# Fitting a minibinder to an Arthrobacter deacetylase

The binding site on this target, a PIG-L family deacetylase from an unclassified Arthrobacter, was a largely hydrophobic stretch of β-sheet flanked by loops and helices. An 81-residue minibinder covered it with a strand on the sheet and a helix alongside. All structures and binding outcomes here came from computer prediction, and none was measured.

Target sequence: MTAPPTTVRRSVMLVVAHPDDDAYGVAGTVALHSSDSGFRFVLVHATDGSGGDIPPGFPATRESLGAVRRGECRNAWRALGRVPDRHIWLDYQDGSVADVPDGELVNRIAALLQEERPDVVATFGPEGITGHPDHIAVGRATDAAFHRVRADGGPGFAPTAVPGCGDCCTGR

Starting binder: GYYEFNPFYFFDDLFEMIDRYKEINPDFGIRIEVRINPRGRIRIRALPFGPDEPPPEFPEEDEDEDEEDEVEEWEFNVFPR

In silico complex, binder last:
Amino acid sequence: MTAPPTTVRRSVMLVVAHPDDDAYGVAGTVALHSSDSGFRFVLVHATDGSGGDIPPGFPATRESLGAVRRGECRNAWRALGRVPDRHIWLDYQDGSVADVPDGELVNRIAALLQEERPDVVATFGPEGITGHPDHIAVGRATDAAFHRVRADGGPGFAPTAVPGCGDCCTGR
Amino acid sequence: GYYEFNPFYFFDDLFEMIDRYKEINPDFGIRIEVRINPRGRIRIRALPFGPDEPPPEFPEEDEDEDEEDEVEEWEFNVFPR
Repeated sequence: MTAPPTTVRRSVMLVVAHPDDDAYGVAGTVALHSSDSGFRFVLVHATDGSGGDIPPGFPATRESLGAVRRGECRNAWRALGRVPDRHIWLDYQDGSVADVPDGELVNRIAALLQEERPDVVATFGPEGITGHPDHIAVGRATDAAFHRVRADGGPGFAPTAVPGCGDCCTGR
Repeated sequence: GYYEFNPFYFFDDLFEMIDRYKEINPDFGIRIEVRINPRGRIRIRALPFGPDEPPPEFPEEDEDEDEEDEVEEWEFNVFPR
């Protein structure tokens, strides 16, 4: 054997605010990797979107909407052929993420980053797409958590350093 | 120049770019901004940052894209090794 396998595990964590947010940027990429055992996708929602609109005749109430939207989210991912390898709901109130006590959201995201050790964490840009306060709060907290974990010596083990593959080996 | 991307392939190319940067600069993080307008036009900016630096801010030239409304802006932060 001239060289060890170059299998590289790629890990992405997406941190968003509401159930629909995850359907945009990365869903297609995750679906393309549906049969790739080296690809790990972790999805974090700050809320279950219980404050969203309820169309006339839709079978949901304000009290049940969060559970309905969680179900729709899971069904949508299943229909794409790949569910998140881990899906975390932080259970904050839709519309009130900006009101979360200072540091609490950052601490929870940082703990997830330390546990999962992803290669990449993705979130909203600083203007929060349309300026939604929940988006801005999530984006800011994710940036702060990323910096804290990195500065504190962060994940010293990236998923791409899987045994049998040297640090310089990557997939294309 | 902009061209219409299939979002499924675009982010795969993005991760390929990330892999190449990490091969060359394993001690650096990377902050990546992805902006998508309503017509599917995609703009990418990436800035590496050293182990003791916070993720950098991108230059202000993005104001023109912000004026189009509903521009989706995503941020990817890549961990150093």

The binder's last strand made backbone hydrogen bonds to the target from Asp119 to Gly125. Its helix lay near target Gly25, Thr29 and Leu32, and a loop reached the target helix carrying Asp143, Phe146 and Arg150. Each mutant was built on the best design so far, the incumbent, and compared with it. Substitutions always refer to the binder.

## W74Q/F76M

With W74Q/F76M, the binder was far less likely to bind, by the model. Both substitutions fell on the pairing strand, where Trp74 had rested against target Val16, Tyr24, Thr123, Phe124 and Ile129, and Phe76 against Val120 and Ala122. The mutant could not be placed reliably. Trading two rings for a polar amide and a flexible chain probably gave up too much hydrophobic packing.

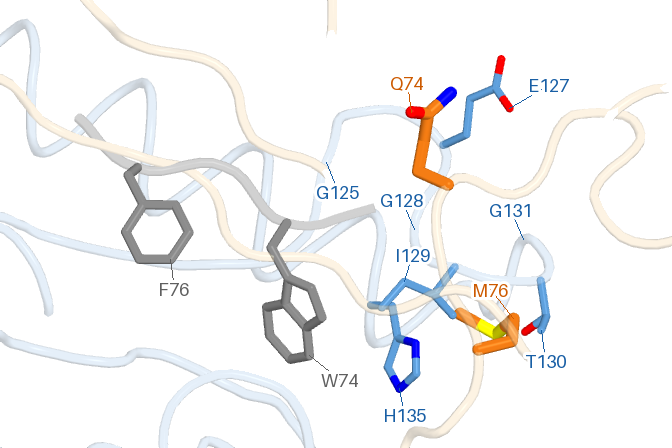
W74Q/F76M overlaid on the incumbent's pose near target Gly125, Ile129 and His135, with old side chains gray, new ones orange and target residues blue. Each close-up shows one of several predicted models, with close polar atoms joined by dashes; the discussion ignores those that don't recur across predictions.

## F11L/R81N

The F11L/R81N mutant ranked about level with the starting design. On the binder's helix, Phe11 had touched target Gly25 and Thr29, and leucine kept the Thr29 contact, suggesting that a smaller hydrophobic group could serve in this pose. Neither arginine nor asparagine at position 81 engaged the target consistently. The incumbent stayed.

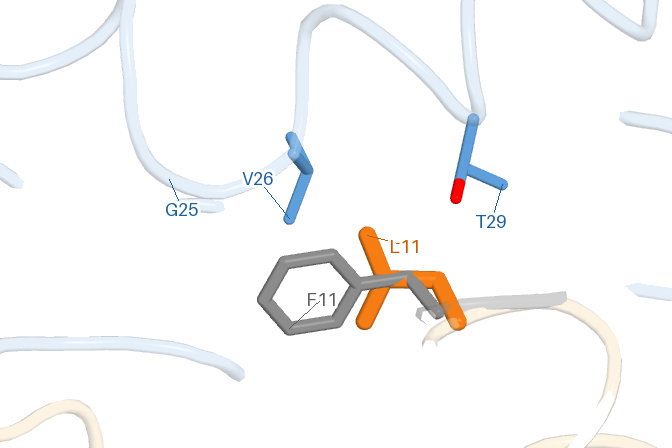
F11L beside target Gly25, Val26 and Thr29.

## F8Y/D52E

F8Y/D52E left predicted binding essentially unchanged and was not kept. Binder Phe8 had leaned on target Gly28 and Leu32, whereas tyrosine only grazed Leu32. Glu52 lost the faint contact that Asp52 had made with target Arg150, while binder Pro54 settled against His147. These peripheral changes may have been minor, or may have cancelled out.

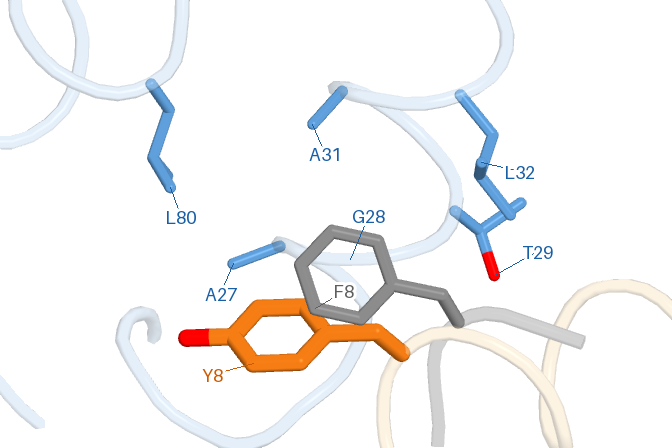
F8Y near target Gly28, Thr29 and Leu32.

## F11M/P51A

The pair F11M/P51A was predicted to impair binding, and no dependable complex emerged. Methionine replaced the ring that had met target Gly25 and Thr29. Binder Pro51 had hydrogen-bonded to target Arg150 through its backbone, which alanine could also do, but losing proline's rigidity may have loosened the loop. Either substitution could have been responsible.

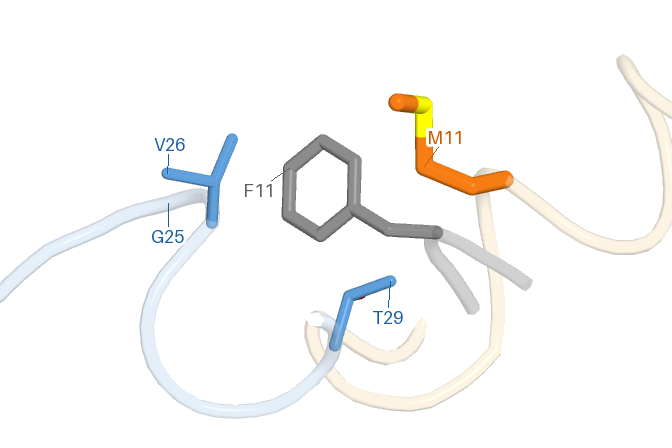
F11M overlaid on the incumbent's pose, with target Gly25, Val26 and Thr29.

## D52R/F76R

A binder carrying D52R/F76R was expected to be weaker. Its position on the target was uncertain, so only the old contacts offered clues. Arg76 brought a charge to where phenylalanine had covered the nonpolar target residues Val120 and Ala122, and Arg52 put a positive charge near target Arg150. Both looked like poor chemical matches.

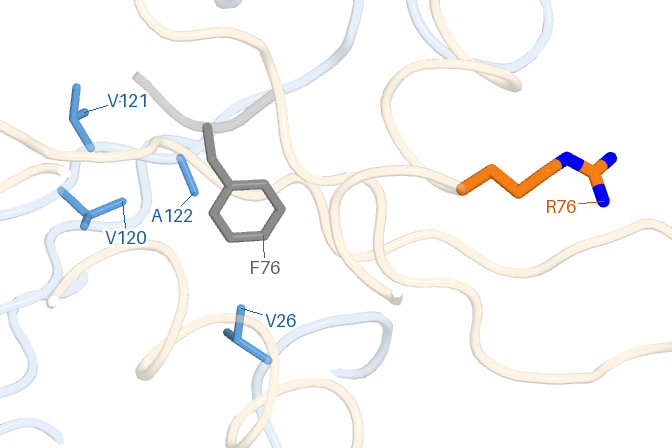
F76R overlaid on the incumbent's pose beside target Val120, Val121 and Ala122.

## V34I/E75Y

V34I/E75Y was predicted to bind more tightly and became the incumbent. Binder Glu75 had sat close to target Asp143, another negative charge. Tyrosine removed that clash, kept the backbone hydrogen bond to Thr123 and laid its ring on Gly125 and Pro126. Binder Glu73 also ceased to crowd target Glu127, although Pro51 and Glu53 lost their backbone bonds to Arg150.

Position 34 had no lasting target contact before or after. Tyr75 was therefore the more plausible source of the gain, though it was not tested alone.

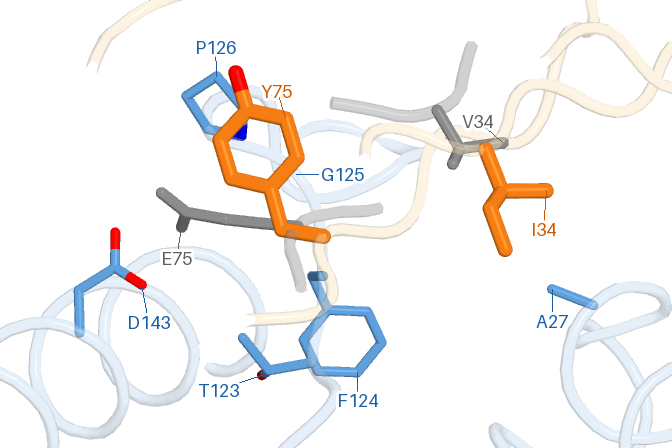
E75Y and V34I, with target Thr123, Gly125, Pro126 and Asp143.

## E73D/N77Y

Adding E73D/N77Y gave a mutant that ranked lower than the new incumbent. Tyr77 preserved asparagine's hydrogen bonds to target Val121 and Asp143 and its contact with Phe146, and added packing against Val121 and Asp143. Asp73 kept the backbone bond to Gly125 but came close to target Glu127. The binder shifted, restoring the bonds from Pro51 and Glu53 to Arg150. Repulsion from Glu127 may have outweighed these additions.

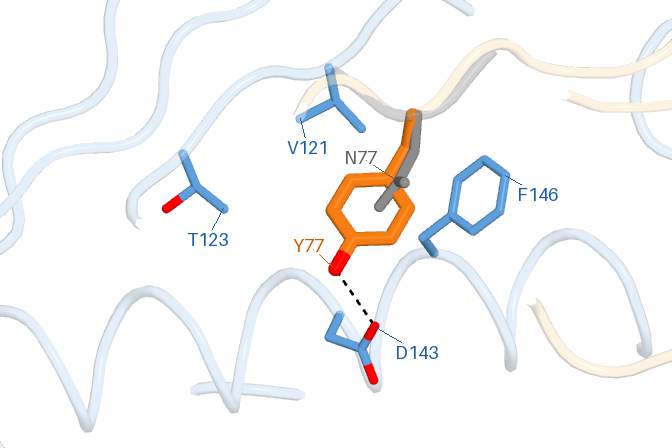
N77Y among target Val121, Thr123, Asp143 and Phe146.

## D27G/F79E

Predicted binding was much weaker with D27G/F79E. Binder Phe79 had nestled among target Leu113, Pro118, Val121, Phe146 and Phe157. In a shifted pose, glutamate formed a salt bridge to Arg150 and a hydrogen bond to the Gly156 backbone, but left most of that hydrophobic pocket. The polar contacts apparently could not replace a buried ring. Position 27 only brushed the target either way, though glycine may have made its loop more flexible.

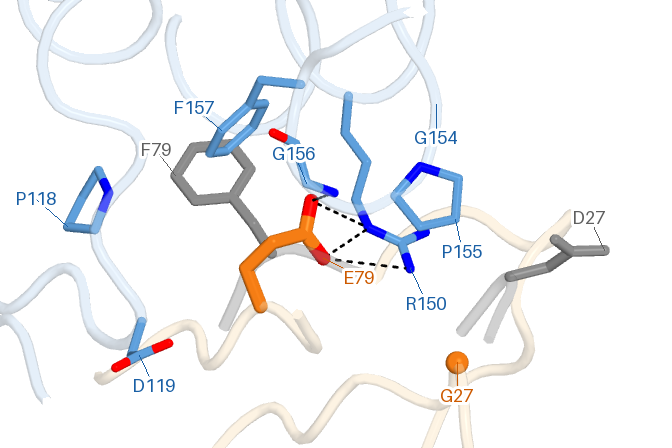
F79E and D27G near target Pro118, Arg150, Gly156 and Phe157.

## G29I/N77Y

The G29I/N77Y mutant ranked far higher and took over as the incumbent. Glycine at position 29 had offered the target nothing, whereas isoleucine reached Phe146. Tyr77 again lay against Val121, Asp143 and Phe146 with its hydrogen bonds intact. Binder Pro51 joined them on Phe146 and bonded to His147 through its backbone, and Asp52 formed a salt bridge with Arg150.

Enclosing the target's Phe146 ring was a likely reason for the gain. Since N77Y had also appeared in a lower-ranked mutant, its partner substitution evidently mattered, and tyrosine alone could not be credited.

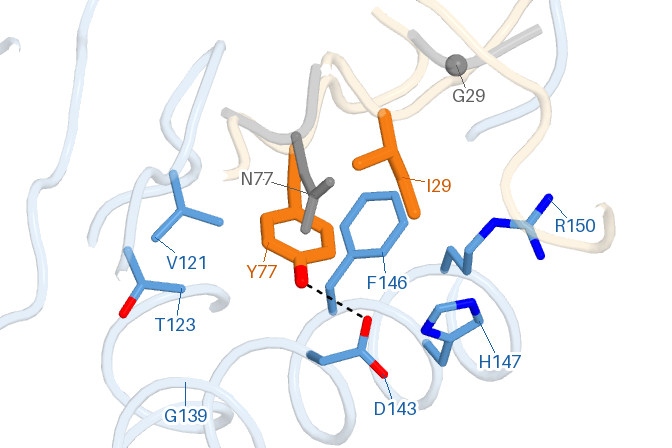
N77Y and G29I around target Val121, Asp143, Phe146 and Arg150.

## F11M/I29W

F11M/I29W was expected to make a much weaker binder. Binder Phe11 by now sat against target Val12, Ser34 and Phe39, and methionine kept only Val12 of these, turning toward Val26 and Thr29. Trp29 touched Phe146 and Arg150, but the binder moved, breaking the Asp27 salt bridge to Arg150 and pulling Pro51 off Phe146 and His147. Tryptophan may have been too bulky here. New salt bridges, from binder Lys22 to Asp119 and Arg31 to Asp143, did not make up the difference.

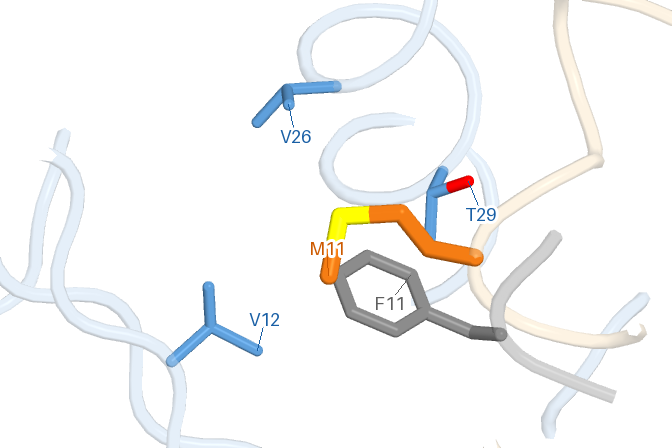
F11M near target Val12, Val26 and Thr29, with the old binder superimposed on the new pose.

## F11S/W74Q

The model found binding far less likely for F11S/W74Q and settled on no clear arrangement. Serine was too small and polar to imitate Phe11 against target Val12 and Phe39. Glutamine replaced a tryptophan that had spanned Leu14, Val16, Val26, Thr123, Phe124 and Ile129. Stripping two hydrophobic patches at once probably explained the loss.

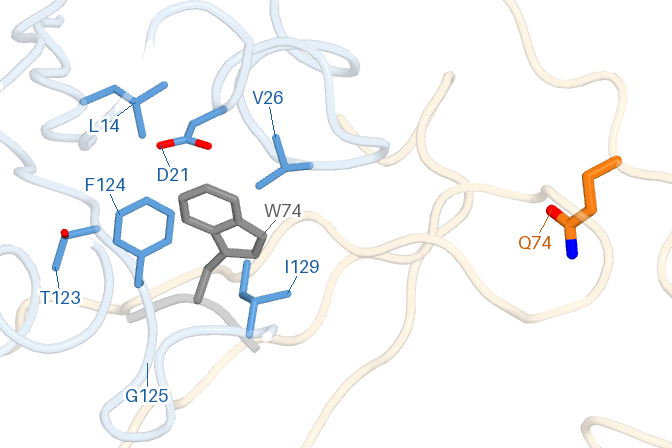
W74Q overlaid on the incumbent's pose among target Leu14, Val26, Phe124 and Ile129.

## E72D/V78E

E72D/V78E was predicted to impair binding severely, leaving no trustworthy pose. Binder Glu72 had stretched along target Tyr24 and Ile129 to hydrogen-bond with the Gly25 backbone, a reach that the shorter aspartate might lack. Val78 had only skimmed Asp119, Val120 and Phe146, but glutamate would add a negative charge near that target aspartate and is less suited to a β-strand.

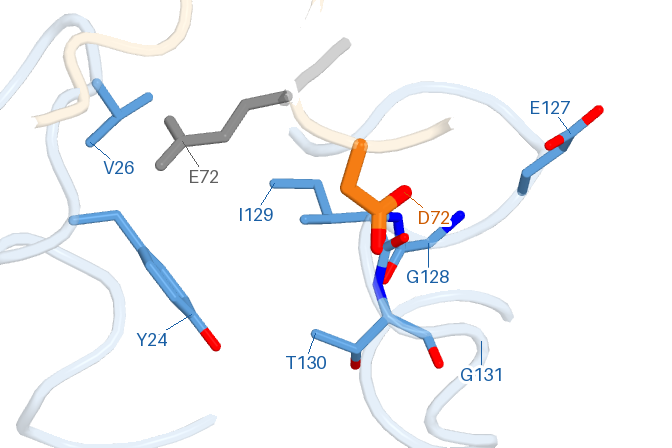
E72D overlaid on the incumbent's pose near target Tyr24, Val26 and Ile129.

## F11T/K22N

With F11T/K22N, the design ranked far lower. Threonine gave up Phe11's hold on target Val12, Ser34 and Phe39, and only glanced off Gly28 and Leu32. As the binder shifted, its Phe15 met Thr29 and its Glu72 left Tyr24. Position 22 made no persistent target contact in either form, so the lost hydrophobic bulk at position 11 was the likelier cause.

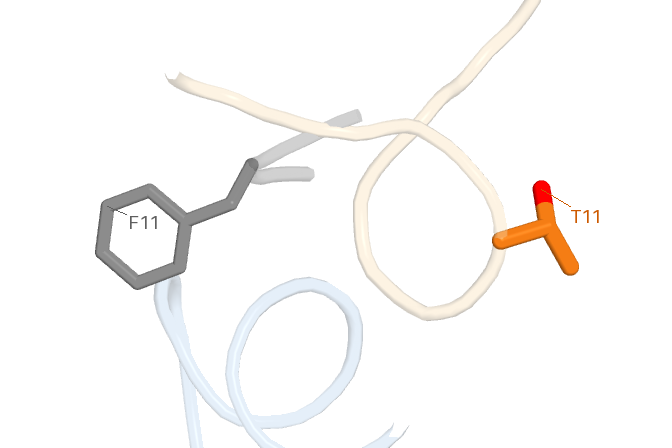
F11T with the old binder superimposed on the new pose, and no target residue near enough to draw.

## E72L/W74K

The E72L/W74K mutant was predicted to bind more weakly. Leu72 still touched target Tyr24, but lost Ile129 and could not hydrogen-bond to Gly25 through its side chain. Lys74 retained Leu14, Thr123 and Phe124, presumably through its hydrocarbon stem, while releasing Val16, Val26 and Ile129. Between them, binder Glu73 lost its backbone bond to Gly125, suggesting that this end of the strand had loosened.

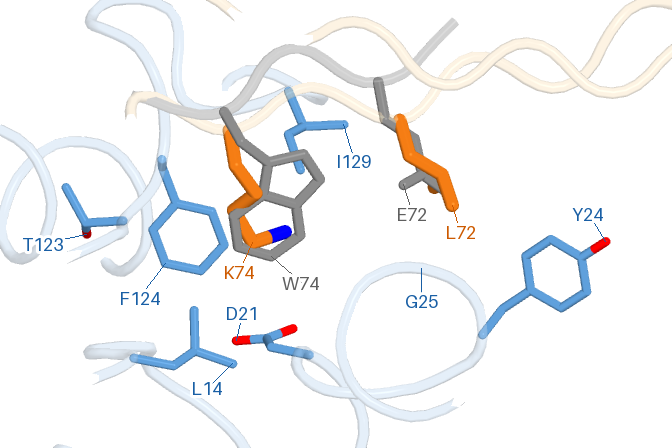
W74K and E72L beside target Leu14, Tyr24, Phe124 and Ile129.

## D19E/I24L

D19E/I24L made no appreciable difference to the ranking, and the incumbent remained. Glu19 formed the same salt bridge to target Arg10 as aspartate had, so the charge seemed to matter more than the length. Neither isoleucine nor leucine at binder position 24 held on to the target.

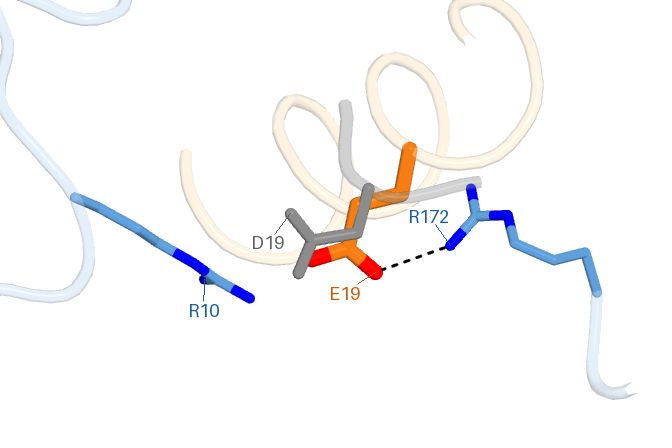
D19E with target Arg10 and Arg172.

## D27E/Y75H

A much weaker binder was expected from D27E/Y75H. Histidine reproduced Tyr75's backbone bond to target Thr123 and its contacts with Gly125 and Pro126. Glu27, however, lost aspartate's packing and salt bridge with Arg150. The pose moved, and binder Pro51 and Asp52 also came away from that target helix. This suggested that the acid's length mattered at position 27, though an effect of histidine could not be excluded.

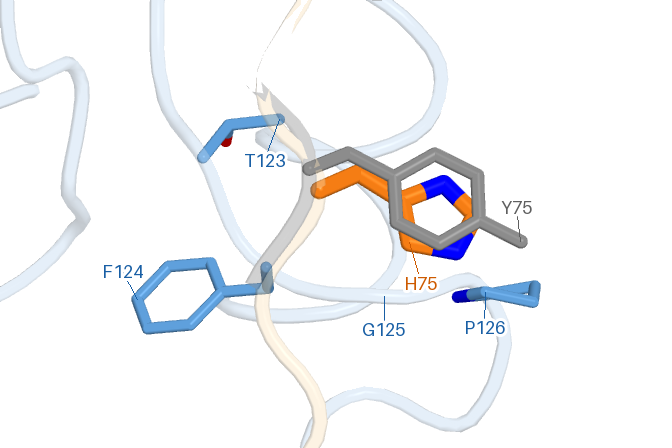
Y75H beside target Thr123, Phe124, Gly125 and Pro126.

## F10M/E72D

By the model, F10M/E72D was less likely to bind. Met10 lightly touched target Val26, where phenylalanine had made no regular contact. Asp72 kept Ile129 but lost Tyr24 and the Gly25 hydrogen bond, consistent with a shorter reach. The binder also shifted, gaining contacts with Arg150 and His147 while its Phe11 left Val12, its Pro51 left Phe146 and its Asp27 salt bridge broke.

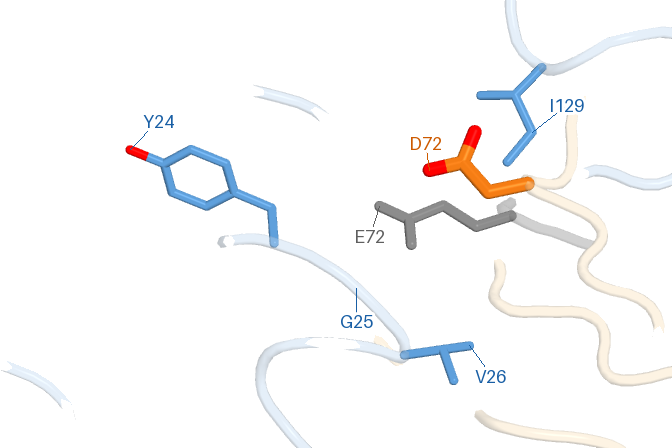
E72D near target Tyr24, Gly25, Val26 and Ile129.

## The best design

The best design combined V34I/E75Y with G29I/N77Y. It ranked far above the start, with a confidently predicted interface in which binder Ile34 also rested on target Gly25 and Val26.

Final binder: GYYEFNPFYFFDDLFEMIDRYKEINPDFIIRIEIRINPRGRIRIRALPFGPDEPPPEFPEEDEDEDEEDEVEEWYFYVFPR

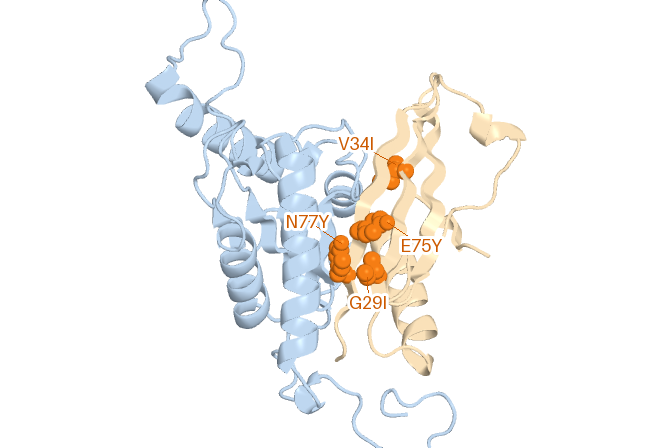
The whole final complex, with the target pale blue, the binder pale orange and side chains that differ from the start as orange spheres.

## What this target wants from a binder

The predictions favored a binder strand paired with the target from Asp119 to Gly125 and rich in aromatic side chains. Trp74 covered the patch around target Leu14, Val16 and Phe124, Phe76 lay on Val120 and Ala122, and Phe79 filled the pocket by Leu113 and Phe146. Every mutant that replaced one of these ranked lower, although each carried a second substitution. Tyrosine suited position 75, over target Gly125 and Pro126, and binder Tyr77, Ile29 and Pro51 together enclosed target Phe146.

On the binder's helix, the model preferred a sizeable hydrophobic residue at position 11: phenylalanine in the best design, with leucine tolerated in the starting pose. At the margins, it favored Glu72 reaching the target's Gly25 backbone, Asp27 and Asp52 beside Arg150, and either acid at position 19 facing Arg10.

The predictions argued against polar or charged side chains on the hydrophobic patches, acids close to target Asp143 or Glu127, and extra bulk at position 29. Swaps between aspartate and glutamate also called for care at positions 27, 72 and 73, where side-chain length appeared to matter.